Interviewer: The target is methylated-DNA--protein-cysteine methyltransferase, with this sequence: MSELSKLTIKVPIGLLEITATDEAIVGVKPANHGENVEANDLAQKCKTELEEYFAGKRKNFDLPLADEGTDFQKQVWEQLQLIPYGQTRTYGEIAKMMGKPKASRAIGMANHNNPILILVPCHRVIGADGSLTGYAAGIEAKKYLLEFEKKNK

The starting minibinder is: MIKVDVDAVVREMREKAAGGTISGSELLEIIRKYAREADPDEEDEGEVLPIEDAEDFEYFMENLDYYFKKLGGVLTKEQAEKVVDEILR

Modelled complex:
Amino acid sequence: MSELSKLTIKVPIGLLEITATDEAIVGVKPANHGENVEANDLAQKCKTELEEYFAGKRKNFDLPLADEGTDFQKQVWEQLQLIPYGQTRTYGEIAKMMGKPKASRAIGMANHNNPILILVPCHRVIGADGSLTGYAAGIEAKKYLLEFEKKNK
Amino acid sequence: MIKVDVDAVVREMREKAAGGTISGSELLEIIRKYAREADPDEEDEGEVLPIEDAEDFEYFMENLDYYFKKLGGVLTKEQAEKVVDEILR
Repeated sequence: MSELSKLTIKVPIGLLEITATDEAIVGVKPANHGENVEANDLAQKCKTELEEYFAGKRKNFDLPLADEGTDFQKQVWEQLQLIPYGQTRTYGEIAKMMGKPKASRAIGMANHNNPILILVPCHRVIGADGSLTGYAAGIEAKKYLLEFEKKNK
Repeated sequence: MIKVDVDAVVREMREKAAGGTISGSELLEIIRKYAREADPDEEDEGEVLPIEDAEDFEYFMENLDYYFKKLGGVLTKEQAEKVVDEILR
């Protein structure tokens, strides 16, 4: 296993830490402090693509991802990646698409456990009543991302 | 429907974490202990976490176990309180 590169970037929702191996992005998560551990080319590319996203110039990412999780969690995160920019799905809709229509609670937990924010767009999943719970970076960040994408659609 | 008695989970979690920590395994055992099959229409006494069926419950527990392991497998009392507040409520 390659040593992990870490690169912190400041974006409108706060500090984000990018974590990458030589071969894949493995994390994008909230950070309290900046930490840079010799960033590899992939972490730098991720930084550039995230900057383009927040500038409204990028809607899709061209980055290899390696998300670690249970088989169930990976299935959820695969479905999240199918949600187009500027669109949303409910937890129940994701459940139905996965062939597990009653698994909404478990899908909400998988969404909360998303290791790669924005690139795996867990912010695009909402409650049936429009509620914004279940986002790892908190409700305000989720609201910002949804409004930002709707405005730049 | 599965209903988890959140009040009972909190009470026992606090007892087990009195020494400052609780293992993820212990917290999962407590949650499972206070999970029961229930009629969706019955009135709840106190705070419950409703889960649609046994399959949803088992995936939820699997996801939670994974989360606890990412935290290091042992939670401080403060971390366990946050799990209750953010995930079980």

Designer: All structures and binding effects here are predictions from modeling, not measurements.

Interviewer: The first step makes P50E, N63E and I87F in the binder. What do the original residues touch?

Designer: P50, on a strand, makes a backbone hydrogen bond to target R105. Helical N63 meets target F72, Q73 and M109 and bonds to A106's backbone, while I87 rests on target M109. The variant is predicted to bind far better and becomes the working design. E63 trades the A106 bond for hydrogen bonds to target Q73 and N113, F87 reaches target H112, and E50 only grazes R105. Longer side chains at 63 and 87 plausibly cover more surface, though no mutation can be credited alone.

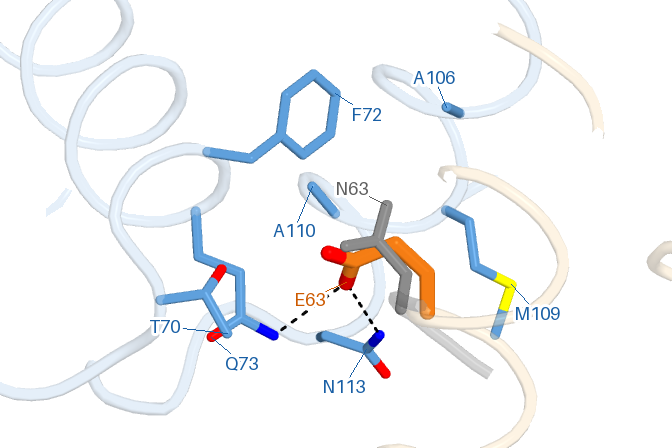
N63E near target F72, Q73, M109 and N113, with the old side chain gray, the new one orange and target residues blue. Each close-up shows one of several predicted models, with close polar atoms joined by dashes; the discussion ignores those that don't recur across predictions.

Interviewer: What about E52D and Y66L?

Designer: The binder's loop residue E52 lies against target K102, and Y66 against target Q73 and N113. The pair scores below the working design. Both replacements barely reach the target, so their shorter length may be the cost.

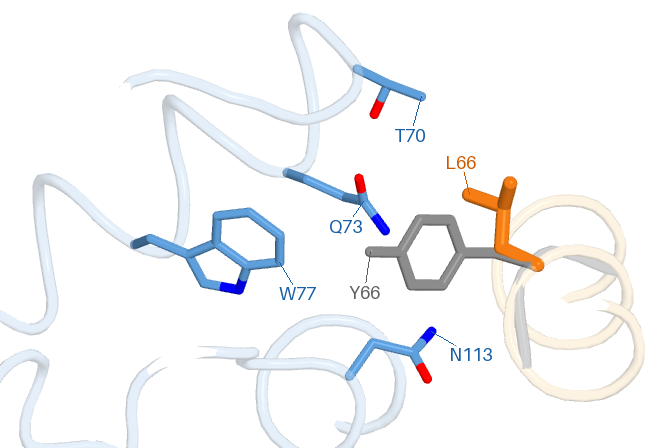
Y66L with target T70, Q73 and N113.

Interviewer: Next come L64F and F87L, which exchange ring and branched side chains.

Designer: Both positions press on target M109, and F87 also on H112. The exchange is predicted to bind much more weakly. The same partners remain, so contacts alone don't explain it. Shape may matter even among hydrophobic residues.

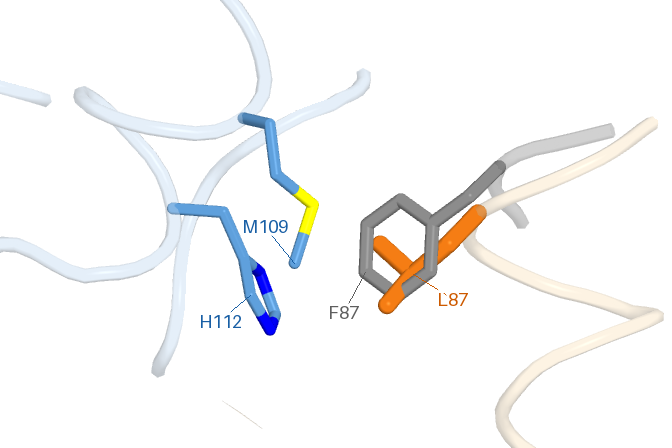
F87L with target M109 and H112.

Interviewer: And Y59R, E63R and K70P, all in the binder's third helix?

Designer: Y59 touches target F72 and K100, E63 bonds to target Q73 and N113, and binder K70 sits near a like charge, target K29. This is predicted to impair binding severely, and no reliable bound arrangement emerges. Arginines may be unwelcome near a positive patch, and proline can disrupt a helix.

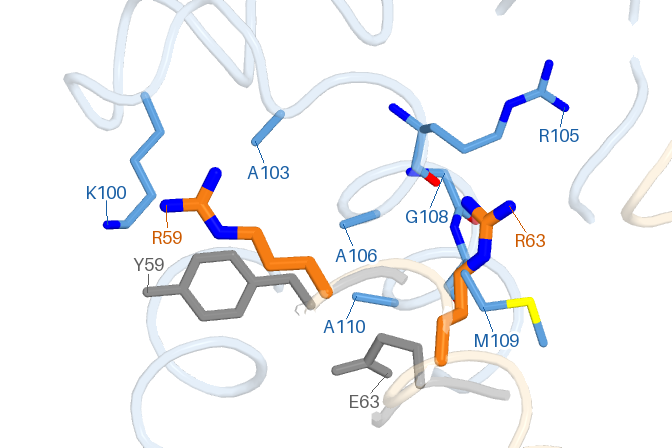
E63R and Y59R laid onto the earlier design's pose, with target K100, R105, A106 and M109.

Interviewer: How do L49Q, L64F and E86G fare?

Designer: L49 just brushes target R105, L64 contacts target M109, and E86 skims target H112. The variant scores far below the working design and cannot be placed with confidence. L64F appears in another large loss, which makes it a suspect, but glycine could also loosen the fourth helix.

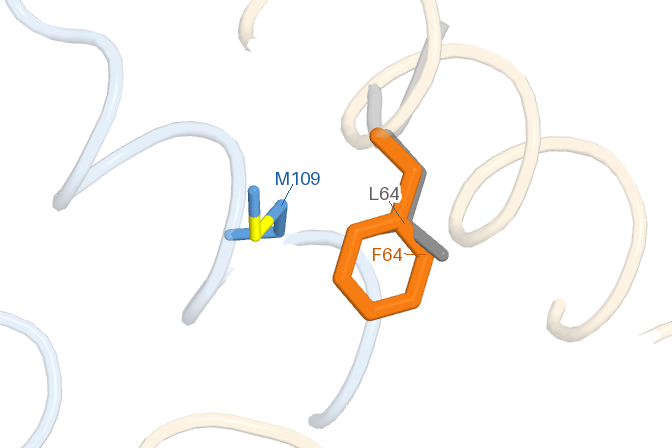
L64F beside target M109.

Interviewer: What happens with D56S, Y66F and F87V?

Designer: D56 nestles against target K102 and A103 and hydrogen-bonds to A106's backbone. Y66 covers target Q73 and N113, and F87 target M109 and H112. The result is predicted to bind worse. S56 bonds to K102's backbone instead, F66 loses Q73, and V87 loses H112 while gaining a backbone bond to target R105. The new bonds apparently don't repay the lost contacts.

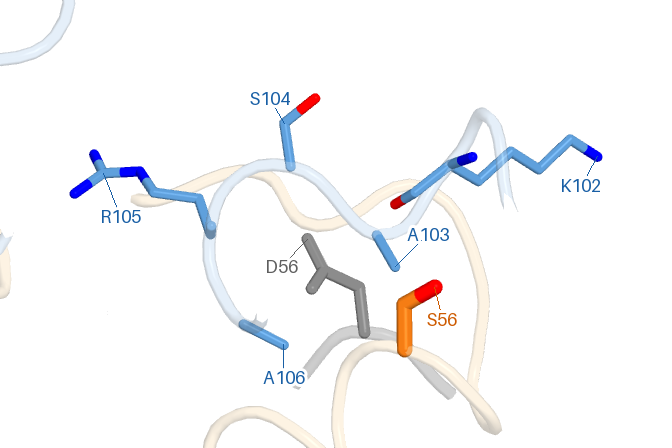
D56S with target K102, A103 and A106.

Interviewer: Suppose the mutations are L49D and D56W.

Designer: L49 is at the fringe of target R105, and D56 holds the backbone of target A106. The pair is predicted to bind far worse. D49 has no lasting contact, and W56 spreads over target F72, K100, K102 and A103 but loses the hydrogen bond. A small carboxylate probably suits this spot, where backbone NH groups can donate to it, better than a large ring does.

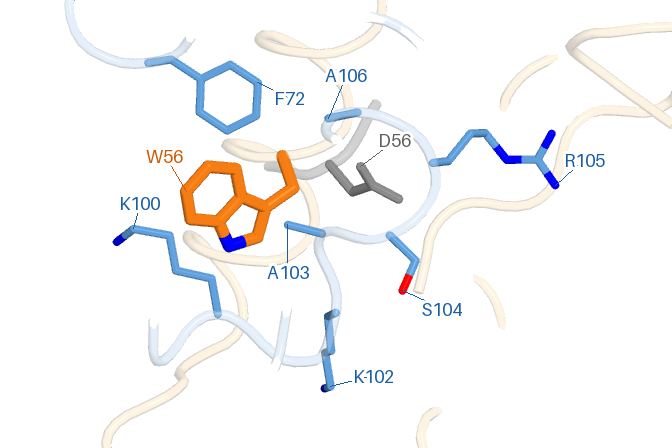
D56W with target F72, K100, K102, A103 and A106.

Interviewer: What do E50N and L64R do?

Designer: E50 hardly meets target R105, while L64 lies on target M109. They are predicted to impair binding greatly, leaving no trustworthy model of the complex. Placing a charge against methionine's nonpolar side chain seems the likelier problem.

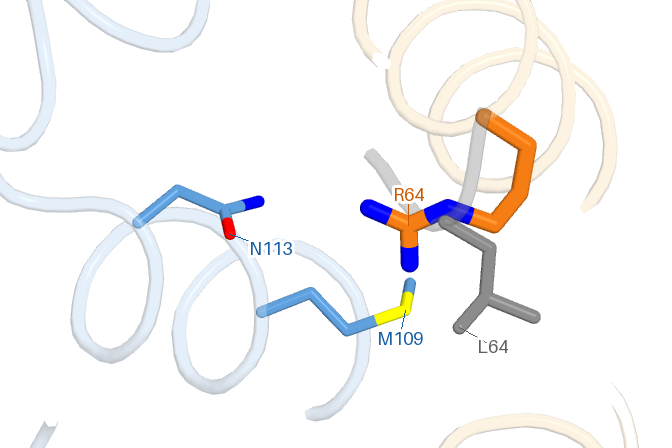
L64R with target M109 and N113.

Interviewer: Then E55D and E86K?

Designer: E55 forms a salt bridge with target K100, and E86 grazes target H112. This scores below the working design. D55 loses steady contact, and K86 remains peripheral. Either the broken bridge or the added positive charge could contribute.

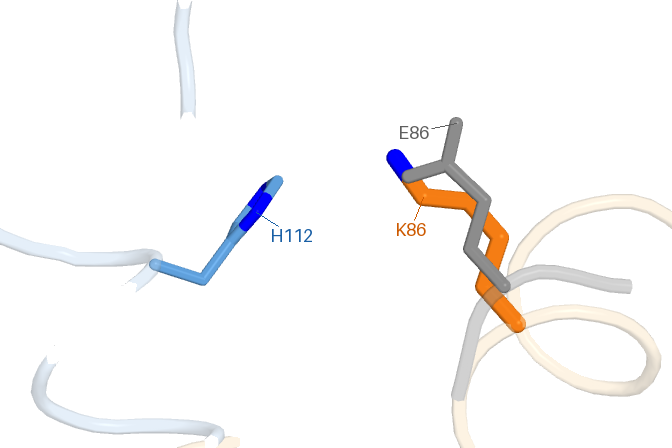
E86K beside target H112.

Interviewer: E52M and E55L replace acids with hydrophobic residues. With what effect?

Designer: E52 leans on target K102, and E55 pairs with target K100. The variant is predicted to bind about as well, and the working design stays. M52 keeps the K102 contact, while L55 has no steady partner. So the salt bridge looks dispensable, which shifts suspicion in the previous step toward E86K.

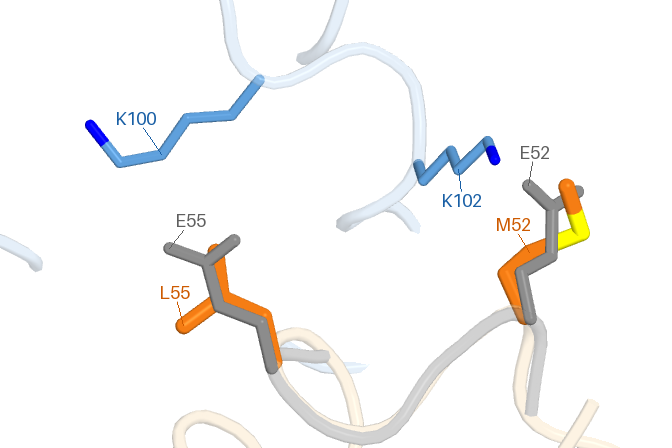
E52M and E55L with target K100 and K102.

Interviewer: How about L49Q with D56Y?

Designer: L49 lightly touches target R105, and D56 sits by target K102 and A103, bonded to A106's backbone. The combination is predicted to bind much more weakly. Q49 stays marginal. Y56 adds target K100 but drops the bond, and binder E52 moves from K102 to R105 and A106. As with tryptophan, bulk at 56 may disturb the fit, though both variants also change 49.

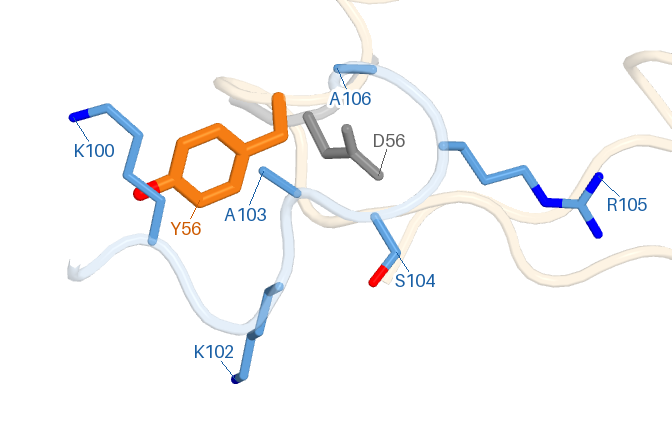
D56Y with target K100, K102, A103 and A106.

Interviewer: R14K and E63D each keep their charge. How do they compare?

Designer: R14, in the binder's first helix, has no stable target contact. E63 touches target F72, M109 and A110 and bonds to Q73 and N113. The pair scores far below the working design, with no dependable placement. Aspartate is a methylene shorter and may fall short of those partners, although R14K could affect the binder's own fold.

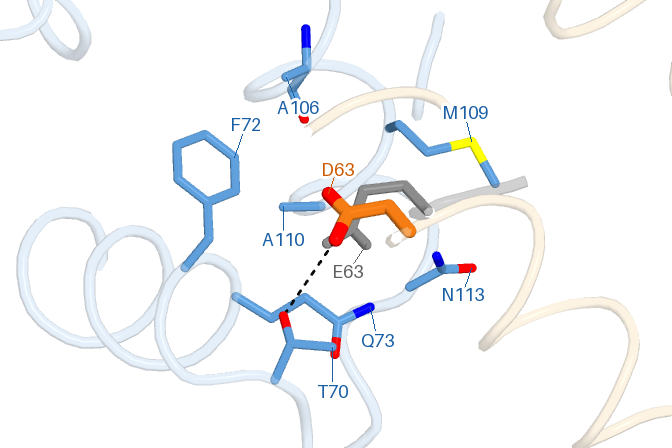
E63D with target F72, Q73, M109 and N113.

Interviewer: And the smaller side chains of L49S, E63S and Y66A?

Designer: L49 skims target R105, while E63 and Y66 both engage target Q73 and N113. This variant is predicted to bind far worse. S49 gains a hydrogen bond to R105, but S63 keeps only target M109 and a backbone bond to N113, and A66 scarcely touches anything. Stripping the helix of those contacts probably outweighs the gain.

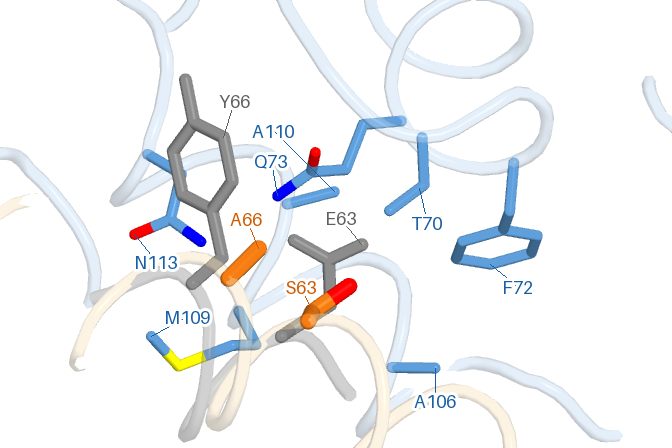
E63S and Y66A with target F72, Q73, M109 and N113.

Interviewer: What follows from F60L and Y67M?

Designer: F60 spans target R105, A106 and M109, and Y67 covers target M109 and H112. The mutations are predicted to impair binding. L60 retains only R105, M67 only M109, and binder I51 slips off R105. The rings seem to bridge neighboring target residues in a way these replacements cannot.

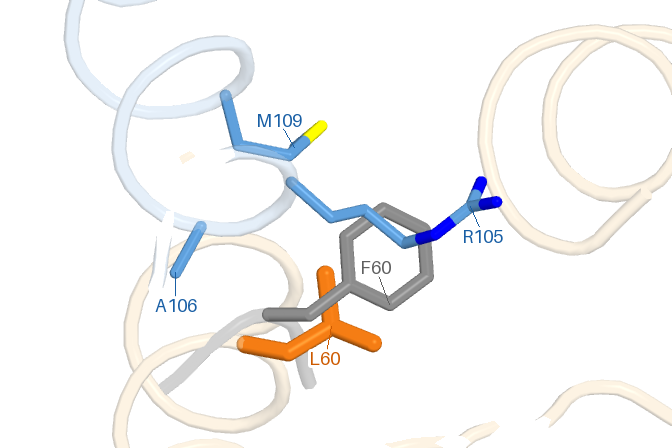
F60L with target R105, A106 and M109.

Interviewer: What about L49F and I51F, on the binder's strand?

Designer: L49 barely reaches target R105, and I51 rests against it. The pair is predicted to bind more tightly and becomes the working design. Both phenylalanines contact R105, and binder E50 gains a backbone hydrogen bond to it. Aromatic faces suit arginine's long chain and flat, charged tip, which may explain the gain, though the two mutations aren't separated.

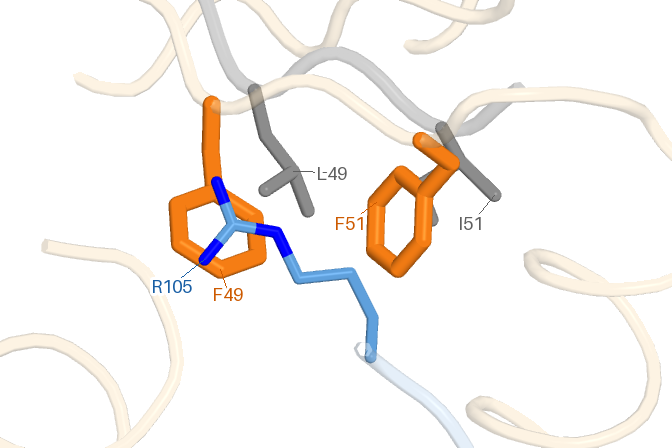
I51F and L49F beside target R105.

Interviewer: From there, how do F51L, E52Q and F87R fare?

Designer: F51 lies on target R105, E52 on target K102, and F87 on target M109 and H112. The variant scores below the new working design. L51 and Q52 keep their partners, but R87 loses H112. Since methionine was tolerated at 52, the missing rings are the likelier cause.

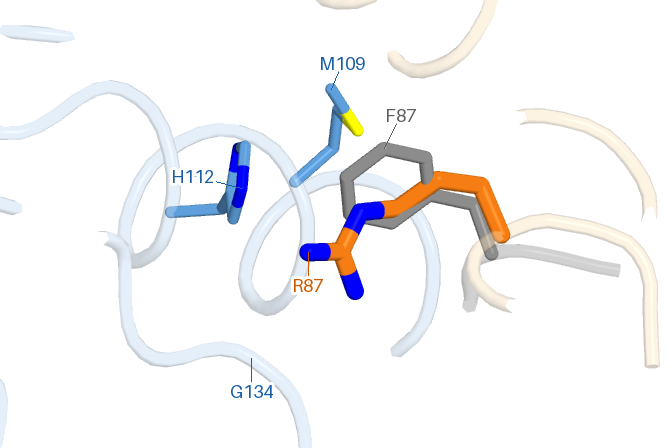
F87R with target M109 and H112.

Interviewer: And F60L, E63D and Y66F together?

Designer: F60 covers target R105, A106 and M109, while E63 and Y66 share target Q73 and N113. These are predicted to bind far worse, with no convincing complex to inspect. Both variants carrying D63 end that way, reinforcing the idea that length matters there.

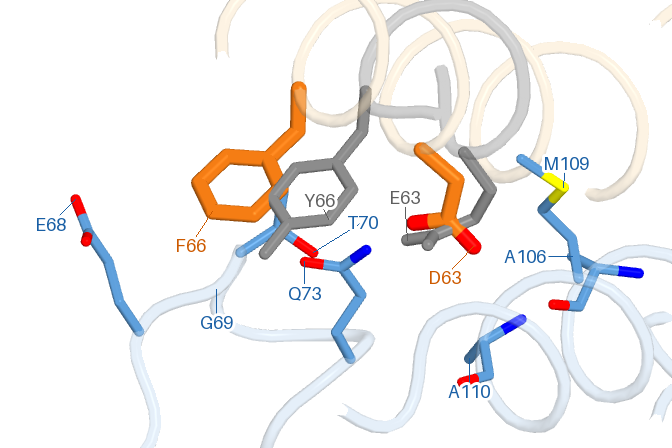
E63D and Y66F with target T70, Q73 and M109.

Interviewer: What do F60H, E63Q and F87Q give?

Designer: F60 and F87 both press on target M109, and E63 bonds to target Q73 and N113. The variant scores far below the working design. Q63 preserves glutamate's contacts, but H60 loses M109 and Q87 loses target H112. Thinner hydrophobic cover may be responsible, though the lost charge at 63 could matter too.

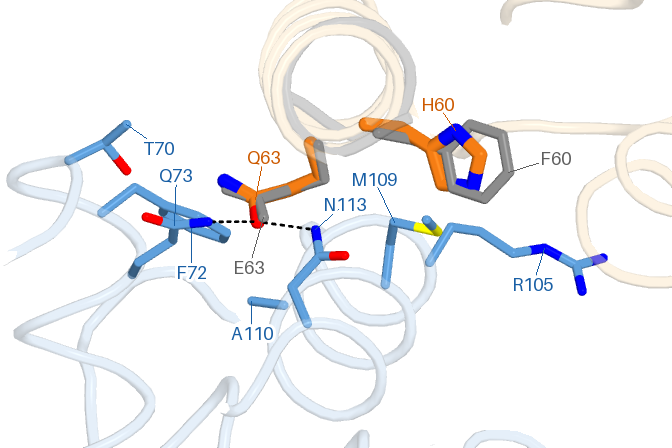
E63Q and F60H with target Q73, R105, M109 and N113.

Interviewer: Which design comes out best overall?

Designer: The one carrying P50E, N63E, I87F, L49F and I51F, which is predicted to bind far better than the start, with a confidently modeled interface. Its sequence is: MIKVDVDAVVREMREKAAGGTISGSELLEIIRKYAREADPDEEDEGEVFEFEDAEDFEYFMEELDYYFKKLGGVLTKEQAEKVVDEFLR

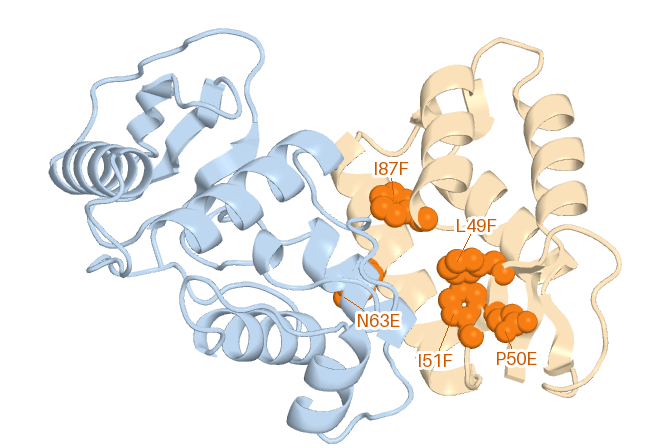
The final complex, with the target pale blue, the binder pale orange and side chains that differ from the start as orange spheres.

Interviewer: So what does this target want from a binder?

Designer: The predictions favor aromatic and hydrophobic cover around target R105, M109 and H112. Binder F49 and F51 meet R105, F60 bridges R105 and M109, L64 sits on M109, and Y67 and F87 extend to H112. They also favor a small aspartate at 56 for the target backbone at R105 and A106, a glutamate at 63 long enough to reach target Q73 and N113, and tyrosine at 66 beside it. Binder positions 52 and 55 look more tolerant.

Because the mutations come in groups, each preference is an inference. Still, the predictions argue against bulky rings at 56, shorter or positive residues at 63, phenylalanine or arginine at 64, and giving up the rings at 60, 66, 67 and 87.